# Design review: a minibinder for a DUF4258 domain-containing protein

The target is a DUF4258 domain-containing protein.

Target sequence: MVHDKIYWQLTSVLGKKIHTTKEYWEKIVTTKHPAIKGKESEVKLTLTDADEVRVSKTDKTVFLYYKATKKGFLCVVVKHQNREGFIITTYITEKIKEGRTIWRK

Starting binder sequence: NAEEFEEYLDRFLPIASKFLDGKISAEEYERLFLEFLAEIPDEKIREDFEDYYPYMYREGLRLAAANQ

Co-folded model of the target and the binder:
């Protein structure tokens, strides 16, 4: 476990190359976020085809990608670093968090 | 509930982000994280952040090494 391997990488609606890693993704899916289990494709679409992206109100380098779902919204929280980024976490929520919107479809 | 989680996430993000950006040391990151964790009364929410911490720590060390 010295080096977690890239699982997938894609370009978000903001032009950032967002990645996640194998062990980290499995931890998100299998242990802590049952609502995300089986929703990998939806997470990818939330990054590539977001309905809205907001900047975190507490950190200007963290971005919240939202896409509408049956139960509300899928949110993918991404740390941006230069032209890249990685997924911090993802979850289902009933509303888009208040914050500065920087992109809307 | 998602609102409680999101409130704590707002407090965690700047701590983790500063470490990932190299603005605080690994020791300072751990200290701030433990102080943050102690403020969370809900055990389930605490467990979520306990899971995030080691991956942010590993990623921060990786980024620091890559910038050497």

Every binding outcome here rests on the assessment of a predicted interface, so structures and outcomes alike are computed rather than measured.

## Helix 1 along target Tyr91, Val62 and Asp59

The first mutant changes binder phenylalanine 5 to valine and serine 17 to glutamate. Following these substitutions, it is predicted to bind far more weakly than the starting design, which remains the incumbent. Binder Phe5 originally rests on target Tyr91, while Ser17 hydrogen-bonds to target Asp59, Thr61 and Lys79. The mutant has no reliable docked arrangement. A longer, acidic side chain beside Asp59 could be responsible, but neither substitution is isolated.

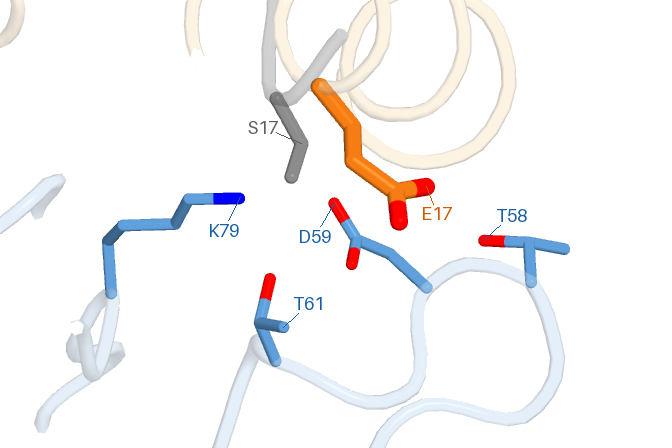
Serine 17 to glutamate beside target Asp59, Thr61 and Lys79, with the old side chain gray, the new one orange and target residues blue. In every panel, a dashed line is a polar contact in that particular model; the text follows the consensus of the predictions, so the two can differ.

The short version for binder phenylalanine 5 to leucine with leucine 13 to aspartate: likely far worse binding. The incumbent's Leu13 lies against target Val62, and this mutant also cannot be placed with confidence. Burying a carboxylate against valine would plausibly be costly, though losing the aromatic ring beside target Tyr91 may contribute.

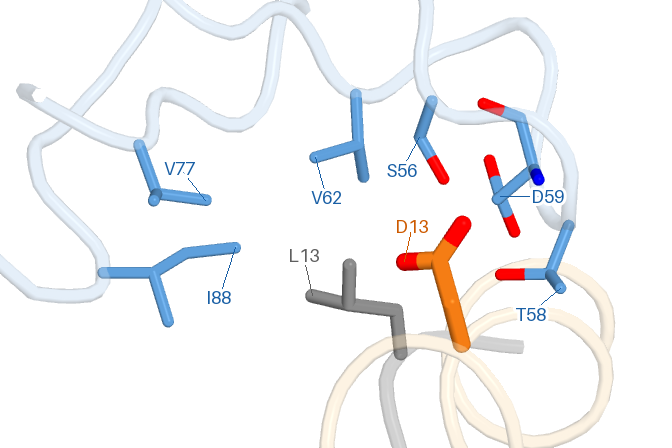
Leucine 13 to aspartate, with the mutant overlaid on the earlier pose near target Asp59, Val62, Val77 and Ile88.

## Around target Tyr24, Tyr91 and Asp59

Here's the takeaway for binder tyrosine 55 to leucine with glutamate 59 to isoleucine: predicted binding holds about steady, and the incumbent stays. Leu55 keeps the tyrosine's contact with target Tyr24 and adds Lys27. Binder Ile59 keeps the glutamate's contact with target Phe86 and adds Tyr24, while binder Met56 leaves Phe86. Aliphatic side chains here rearrange the packing without an evident net benefit.

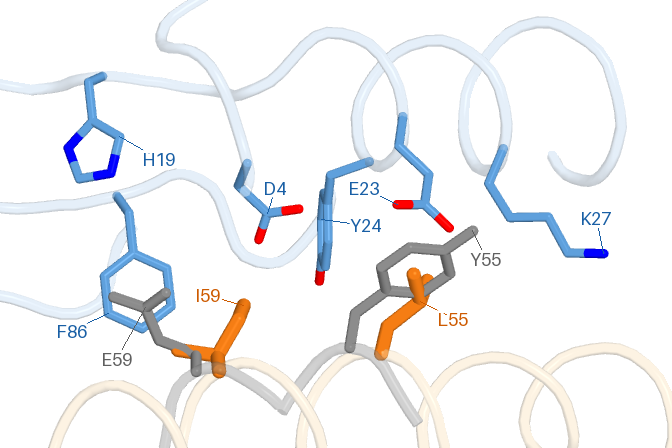
Tyrosine 55 to leucine and glutamate 59 to isoleucine, near target His19, Tyr24, Lys27 and Phe86.

Modelled binding after changing binder phenylalanine 5 to tryptophan remains comparable, so Phe5 is retained. The larger ring still meets target Tyr91 and also reaches His33. The site appears to have room for an indole, but offers little reward for it.

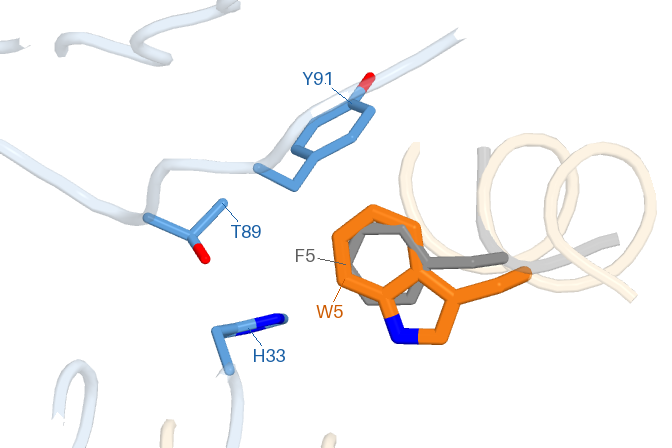
Phenylalanine 5 to tryptophan among target His33, Thr89 and Tyr91.

If the change of binder tyrosine 55 to histidine goes ahead, the incumbent is expected to be outperformed, so His55 is carried forward. The smaller ring preserves the contact with target Tyr24 and adds Phe86. Nearby, binder Glu59 gains a hydrogen bond to target His19, and binder Arg62 gains one to the backbone of target Asp4. Less bulk may let this stretch of helix 3 settle more favorably.

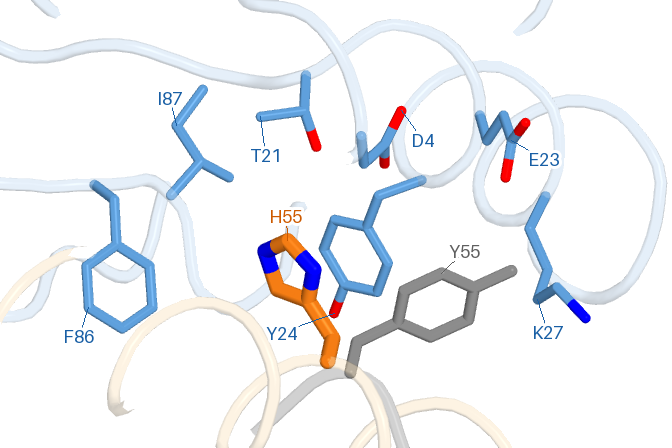
Tyrosine 55 to histidine, with target Asp4, Tyr24, Lys27 and Phe86.

Next to the incumbent, the mutant changing binder serine 17 to aspartate and aspartate 51 to glutamate is predicted to bind far worse. The incumbent's Asp51 forms a salt bridge with target Lys27, but the mutant yields no dependable complex for comparison. Both mutants with an acid at position 17 behave this way, suggesting repulsion from target Asp59, although each carries a second substitution.

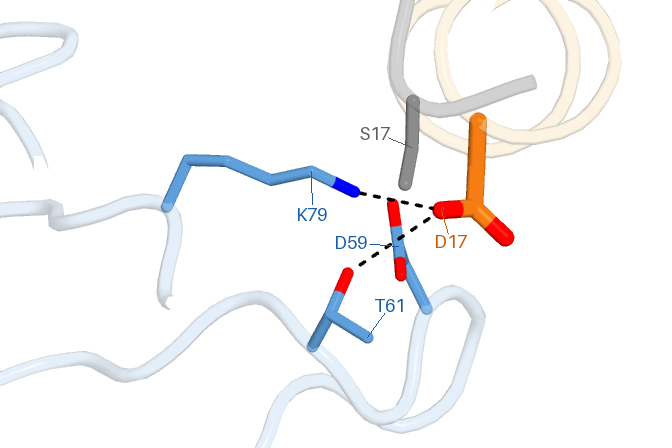
Serine 17 to aspartate beside target Asp59, Thr61 and Lys79.

Following the substitution of binder histidine 55 to asparagine, the design is predicted to bind more strongly and becomes the incumbent. Asn55 stays against target Tyr24 but gives up the histidine's contact with target Phe86. The contacts alone do not explain the gain. Read alongside tyrosine, leucine and histidine, the result suggests that a compact polar side chain suits this position.

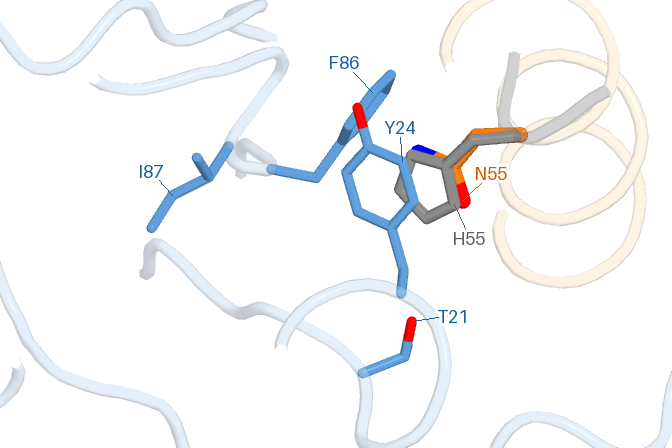
Histidine 55 to asparagine near target Thr21, Tyr24, Phe86 and Ile87.

## Target Val62 and the strand from Phe86 to Thr93

The short version for binder leucine 13 to valine: likely worse binding, so the incumbent stands. Valine keeps the contact with target Val62 and adds Asp59. Elsewhere, binder Leu9 shifts from target Val77 to Thr89, and binder Asp51 loses its salt bridge to target Lys27. The shorter, branched side chain may alter how both contacting helices sit.

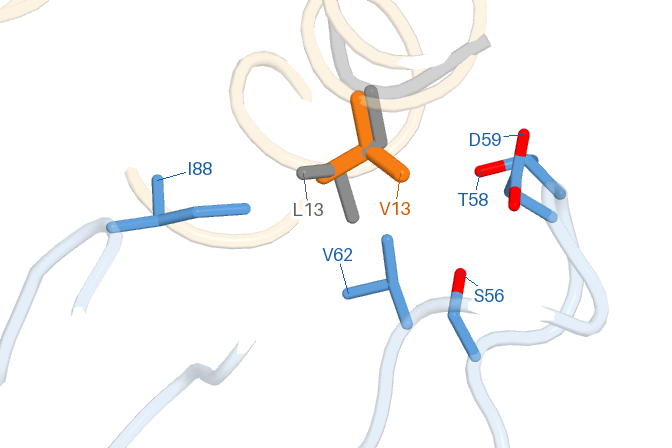
Leucine 13 to valine near target Asp59, Val62 and Ile88.

Here's the takeaway for binder glutamate 6 to glutamine with methionine 56 to phenylalanine: computed binding deteriorates sharply. Both positions keep their partners, target Tyr91 and Lys97 for position 6 and target Phe86 and Ile88 for position 56. Binder Ser17 loses its hydrogen bond to target Thr61. These modest changes do not account for so large a drop, and this mutant cannot apportion it.

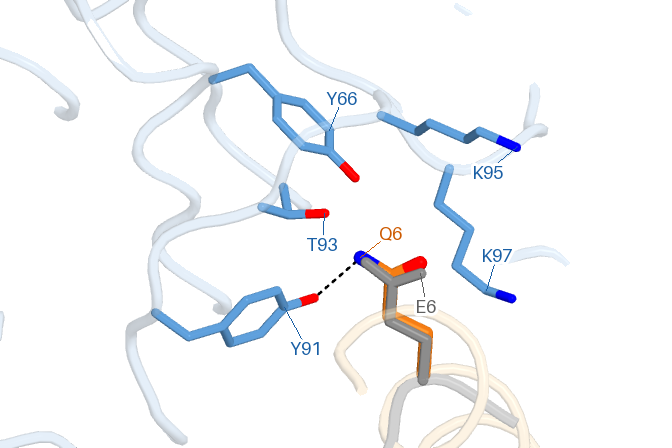
Glutamate 6 to glutamine, with target Tyr91, Thr93, Lys95 and Lys97.

Predicted binding after changing binder tyrosine 52 to arginine falls steeply. Tyr52 sits against target Thr89 and hydrogen-bonds to both Thr89 and His33. Arginine keeps a bond to His33 and finds the backbone of target Ile28, but abandons Thr89. A flexible cation is probably a poor replacement for the ring, particularly with target Lys27 and Lys32 in the neighborhood.

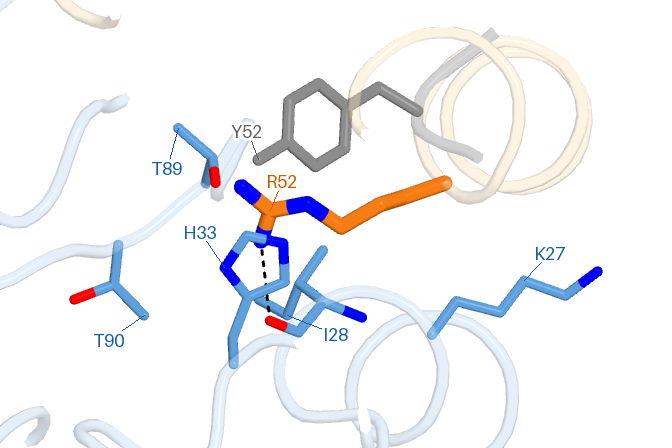
Tyrosine 52 to arginine, with the old binder overlaid on the new pose near target Ile28, His33 and Thr89.

If the change of binder glutamate 6 to glutamine goes ahead alone, the incumbent is expected to remain much the better binder. Gln6 still hydrogen-bonds to target Tyr91 and touches Lys97, while the bond from binder Ser17 to target Thr61 disappears again. This substitution is therefore enough for a large loss without Phe56. Since the shape hardly changes, the negative charge near target Lys97 may be what matters.

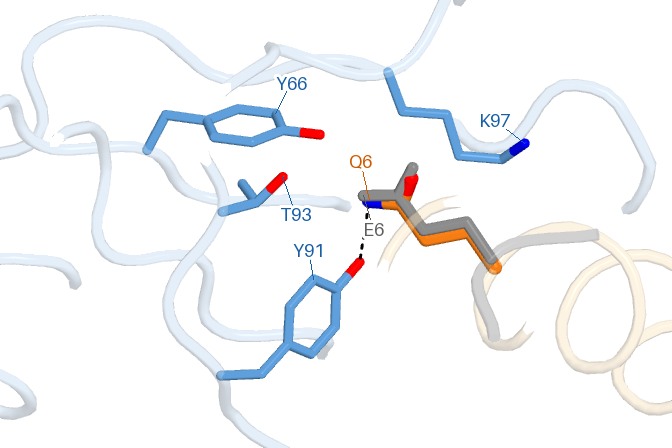
Glutamate 6 to glutamine beside target Tyr66, Tyr91, Thr93 and Lys97.

Next to the incumbent, the binder's phenylalanine 5 to tyrosine mutant binds far worse in the prediction. Tyr5 retains target Tyr91, touches His33 and hydrogen-bonds to His33 and Thr89. Meanwhile, binder Asp51 loses its salt bridge with target Lys32, and binder Met56 leaves target Ile88. Because tryptophan is tolerated, the hydroxyl is a likelier cause than size alone: satisfying it may displace helix 3.

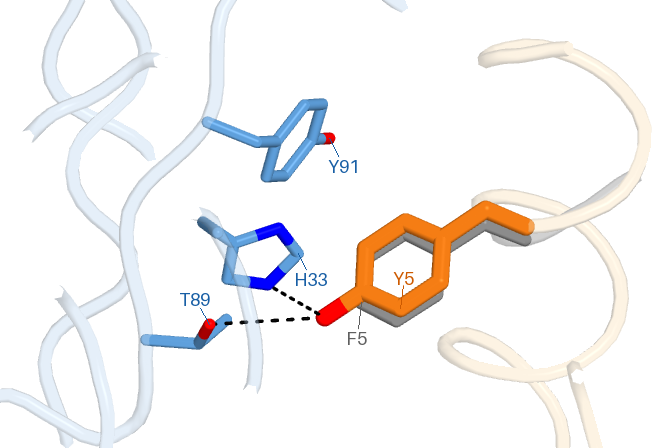
Phenylalanine 5 to tyrosine among target His33, Thr89 and Tyr91.

## Helix 2 and the rim near target Lys32

Following the substitution of binder alanine 26 to leucine, the design is predicted to bind much more weakly. Neither side chain makes a lasting target contact from this position in helix 2. Binder Leu20 and Asp21 gain hydrogen bonds to target Gln81, while binder Ala2 leaves target Thr93. The effect looks indirect, perhaps because added bulk disturbs the binder's own helical packing.

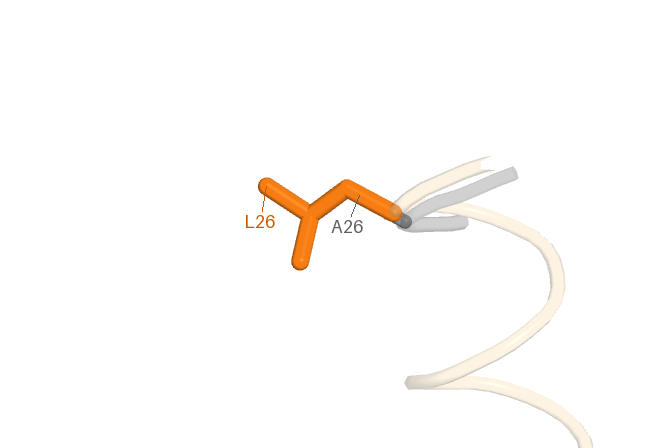
Alanine 26 to leucine, with no target residue near enough to be drawn.

The short version for binder aspartate 48 to threonine: likely much worse binding. Asp48 only grazes target Lys32 and His33, whereas threonine settles against Lys32. Further away, packing is lost between binder Asp10 and target Lys57, and between binder Glu59 and target His19. Threonine's branched side chain is relatively unfavorable in helices and might perturb helix 3, but the local contacts offer no clear explanation.

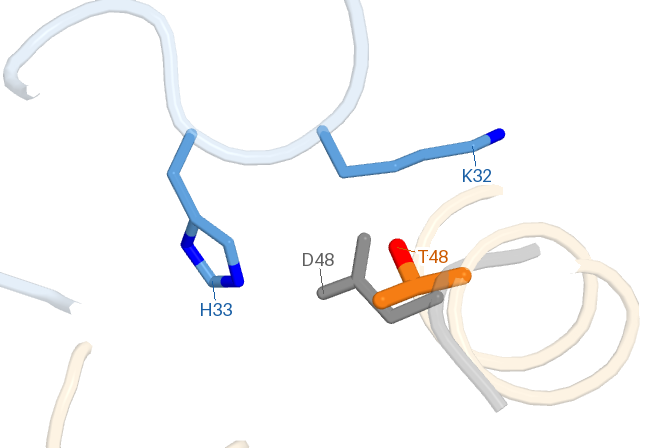
Aspartate 48 to threonine beside target Lys32 and His33.

## The end of helix 1 at target Lys79 and Phe86

Here's the takeaway for binder leucine 13 to valine with leucine 20 to valine: predicted binding improves, and both substitutions join Asn55 in the incumbent. Val13 again touches target Asp59 and Val62, and Val20 keeps the leucine's partners, target Lys79 and Phe86. Binder Ser17 now also nestles against Lys79. Val13 alone is unfavorable in the same background, so Val20 makes the difference, perhaps by letting helix 1 lie closer. Whether it would help without Val13 is untested.

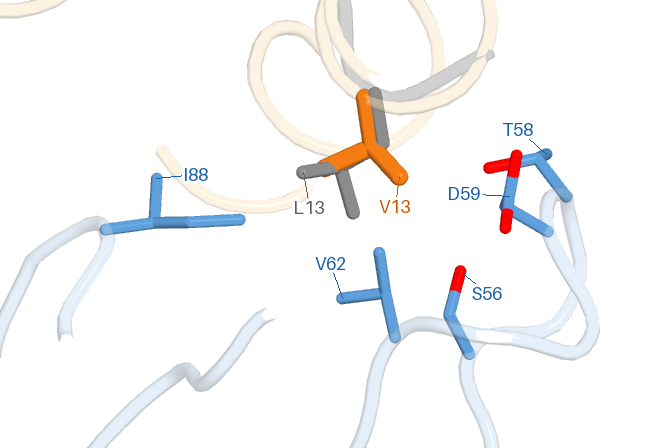
Leucine 13 to valine, with target Thr58, Asp59, Val62 and Ile88.

Computed binding after changing binder valine 20 to aspartate deteriorates greatly. Val20 lies against target Lys79 and Phe86, whereas the mutant finds no convincing placement. Although the lysine might seem to invite an acid, this spot probably calls for nonpolar contact with its aliphatic stem and the neighboring ring, which leucine and valine both supply.

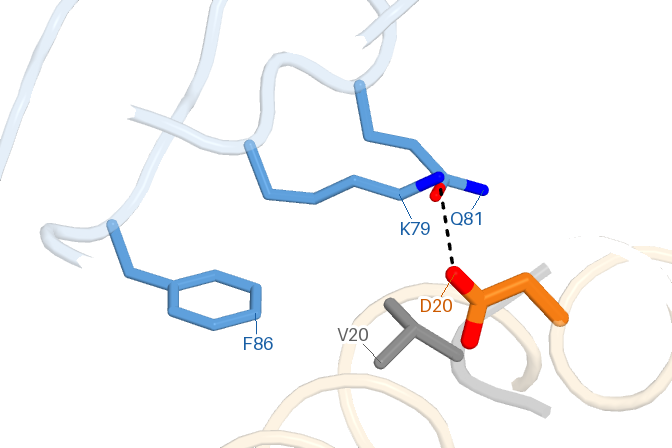
Valine 20 to aspartate near target Lys79, Gln81 and Phe86.

## The flanks at target His19, Lys32, Thr58 and Lys97

If the changes of binder glutamate 47 to serine and glutamate 59 to arginine go ahead, the incumbent is expected to remain the better binder. Ser47 turns a marginal contact with target Lys32 into a hydrogen bond. Arg59, like the glutamate, bonds to target His19 and touches Phe86, but no longer packs against His19. Binder Val20 also leaves target Lys79. Removing acids and adding a cation may suit this lysine-rich surface poorly, though the substitutions cannot be separated.

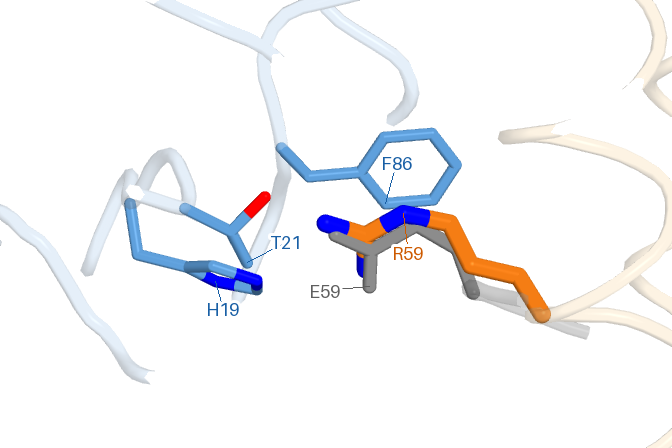
Glutamate 59 to arginine beside target His19, Thr21 and Phe86.

Next to the incumbent, the mutant changing binder aspartate 10 to methionine and aspartate 48 to methionine is predicted to bind about equally well, and is not adopted. Met10 preserves the backbone hydrogen bond with target Thr58 while moving its packing to Ser56. Met48 makes fuller contact with target Lys32 and His33, but binder Glu6 loses its packing against target Lys97. Gains and losses may cancel. Neither aspartate seems indispensable, which argues against lost charge as the whole explanation for the Thr48 result.

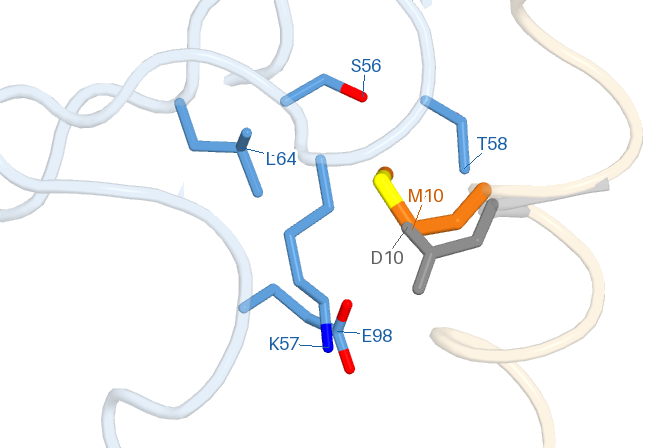
Aspartate 10 to methionine near target Ser56, Lys57 and Thr58.

Following the substitutions of binder glutamate 6 to glutamine and methionine 56 to phenylalanine, now alongside Val13 and Val20, the design is predicted to bind far more weakly. Gln6 keeps a hydrogen bond to target Tyr91 but stops packing against it, and trades the bond to target Thr93 for one to Lys97. Phe56 retains the methionine's partners, target Phe86 and Ile88. The result fits a preference for charge at position 6 and leaves the effect of Phe56 itself unknown.

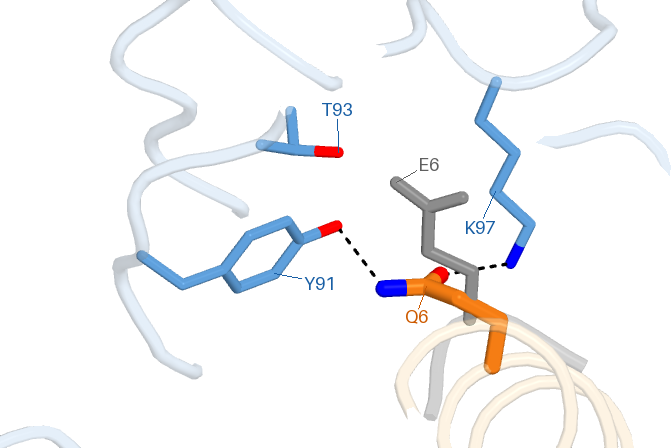
Glutamate 6 to glutamine among target Tyr91, Thr93 and Lys97.

## The whole interface

The best design overall carries three substitutions: leucine 13 to valine, leucine 20 to valine and tyrosine 55 to asparagine. It is predicted to bind far better than the starting design, and its interface is modelled with confidence.

Final binder sequence: NAEEFEEYLDRFVPIASKFVDGKISAEEYERLFLEFLAEIPDEKIREDFEDYYPNMYREGLRLAAANQ

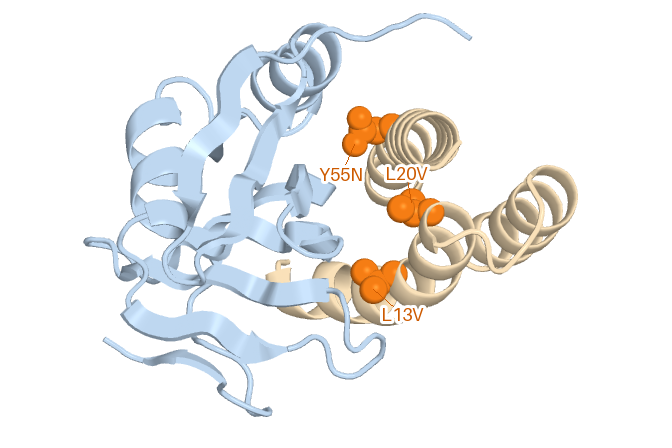
The final complex, with the target pale blue, the binder pale orange and the side chains that differ from the start as orange spheres.

On binder helix 1, the predictions favor phenylalanine or tryptophan at position 5 against target Tyr91, and glutamate at 6 near target Tyr91, Thr93 and Lys97. They favor a small, neutral hydrogen-bonding residue at 17, where serine links target Asp59, Thr61 and Lys79. Positions 13 and 20 suit nonpolar side chains facing target Val62 and Phe86 respectively, with paired valines the best combination tried.

On helix 3, they favor tyrosine at 52 against target Thr89 and a compact polar residue at 55 beside target Tyr24. The best design also keeps Met56 on target Phe86 and Ile88, Asp51 paired with target Lys27, and Glu59 bonded to target His19, although none of these binder positions is varied alone.

The predictions argue against neutralizing binder Glu6, and against tyrosine at 5, aspartate at 20, leucine at 26, threonine at 48 and arginine at 52. Acids at 13 and 17 also look best avoided, though that evidence comes only from double mutants.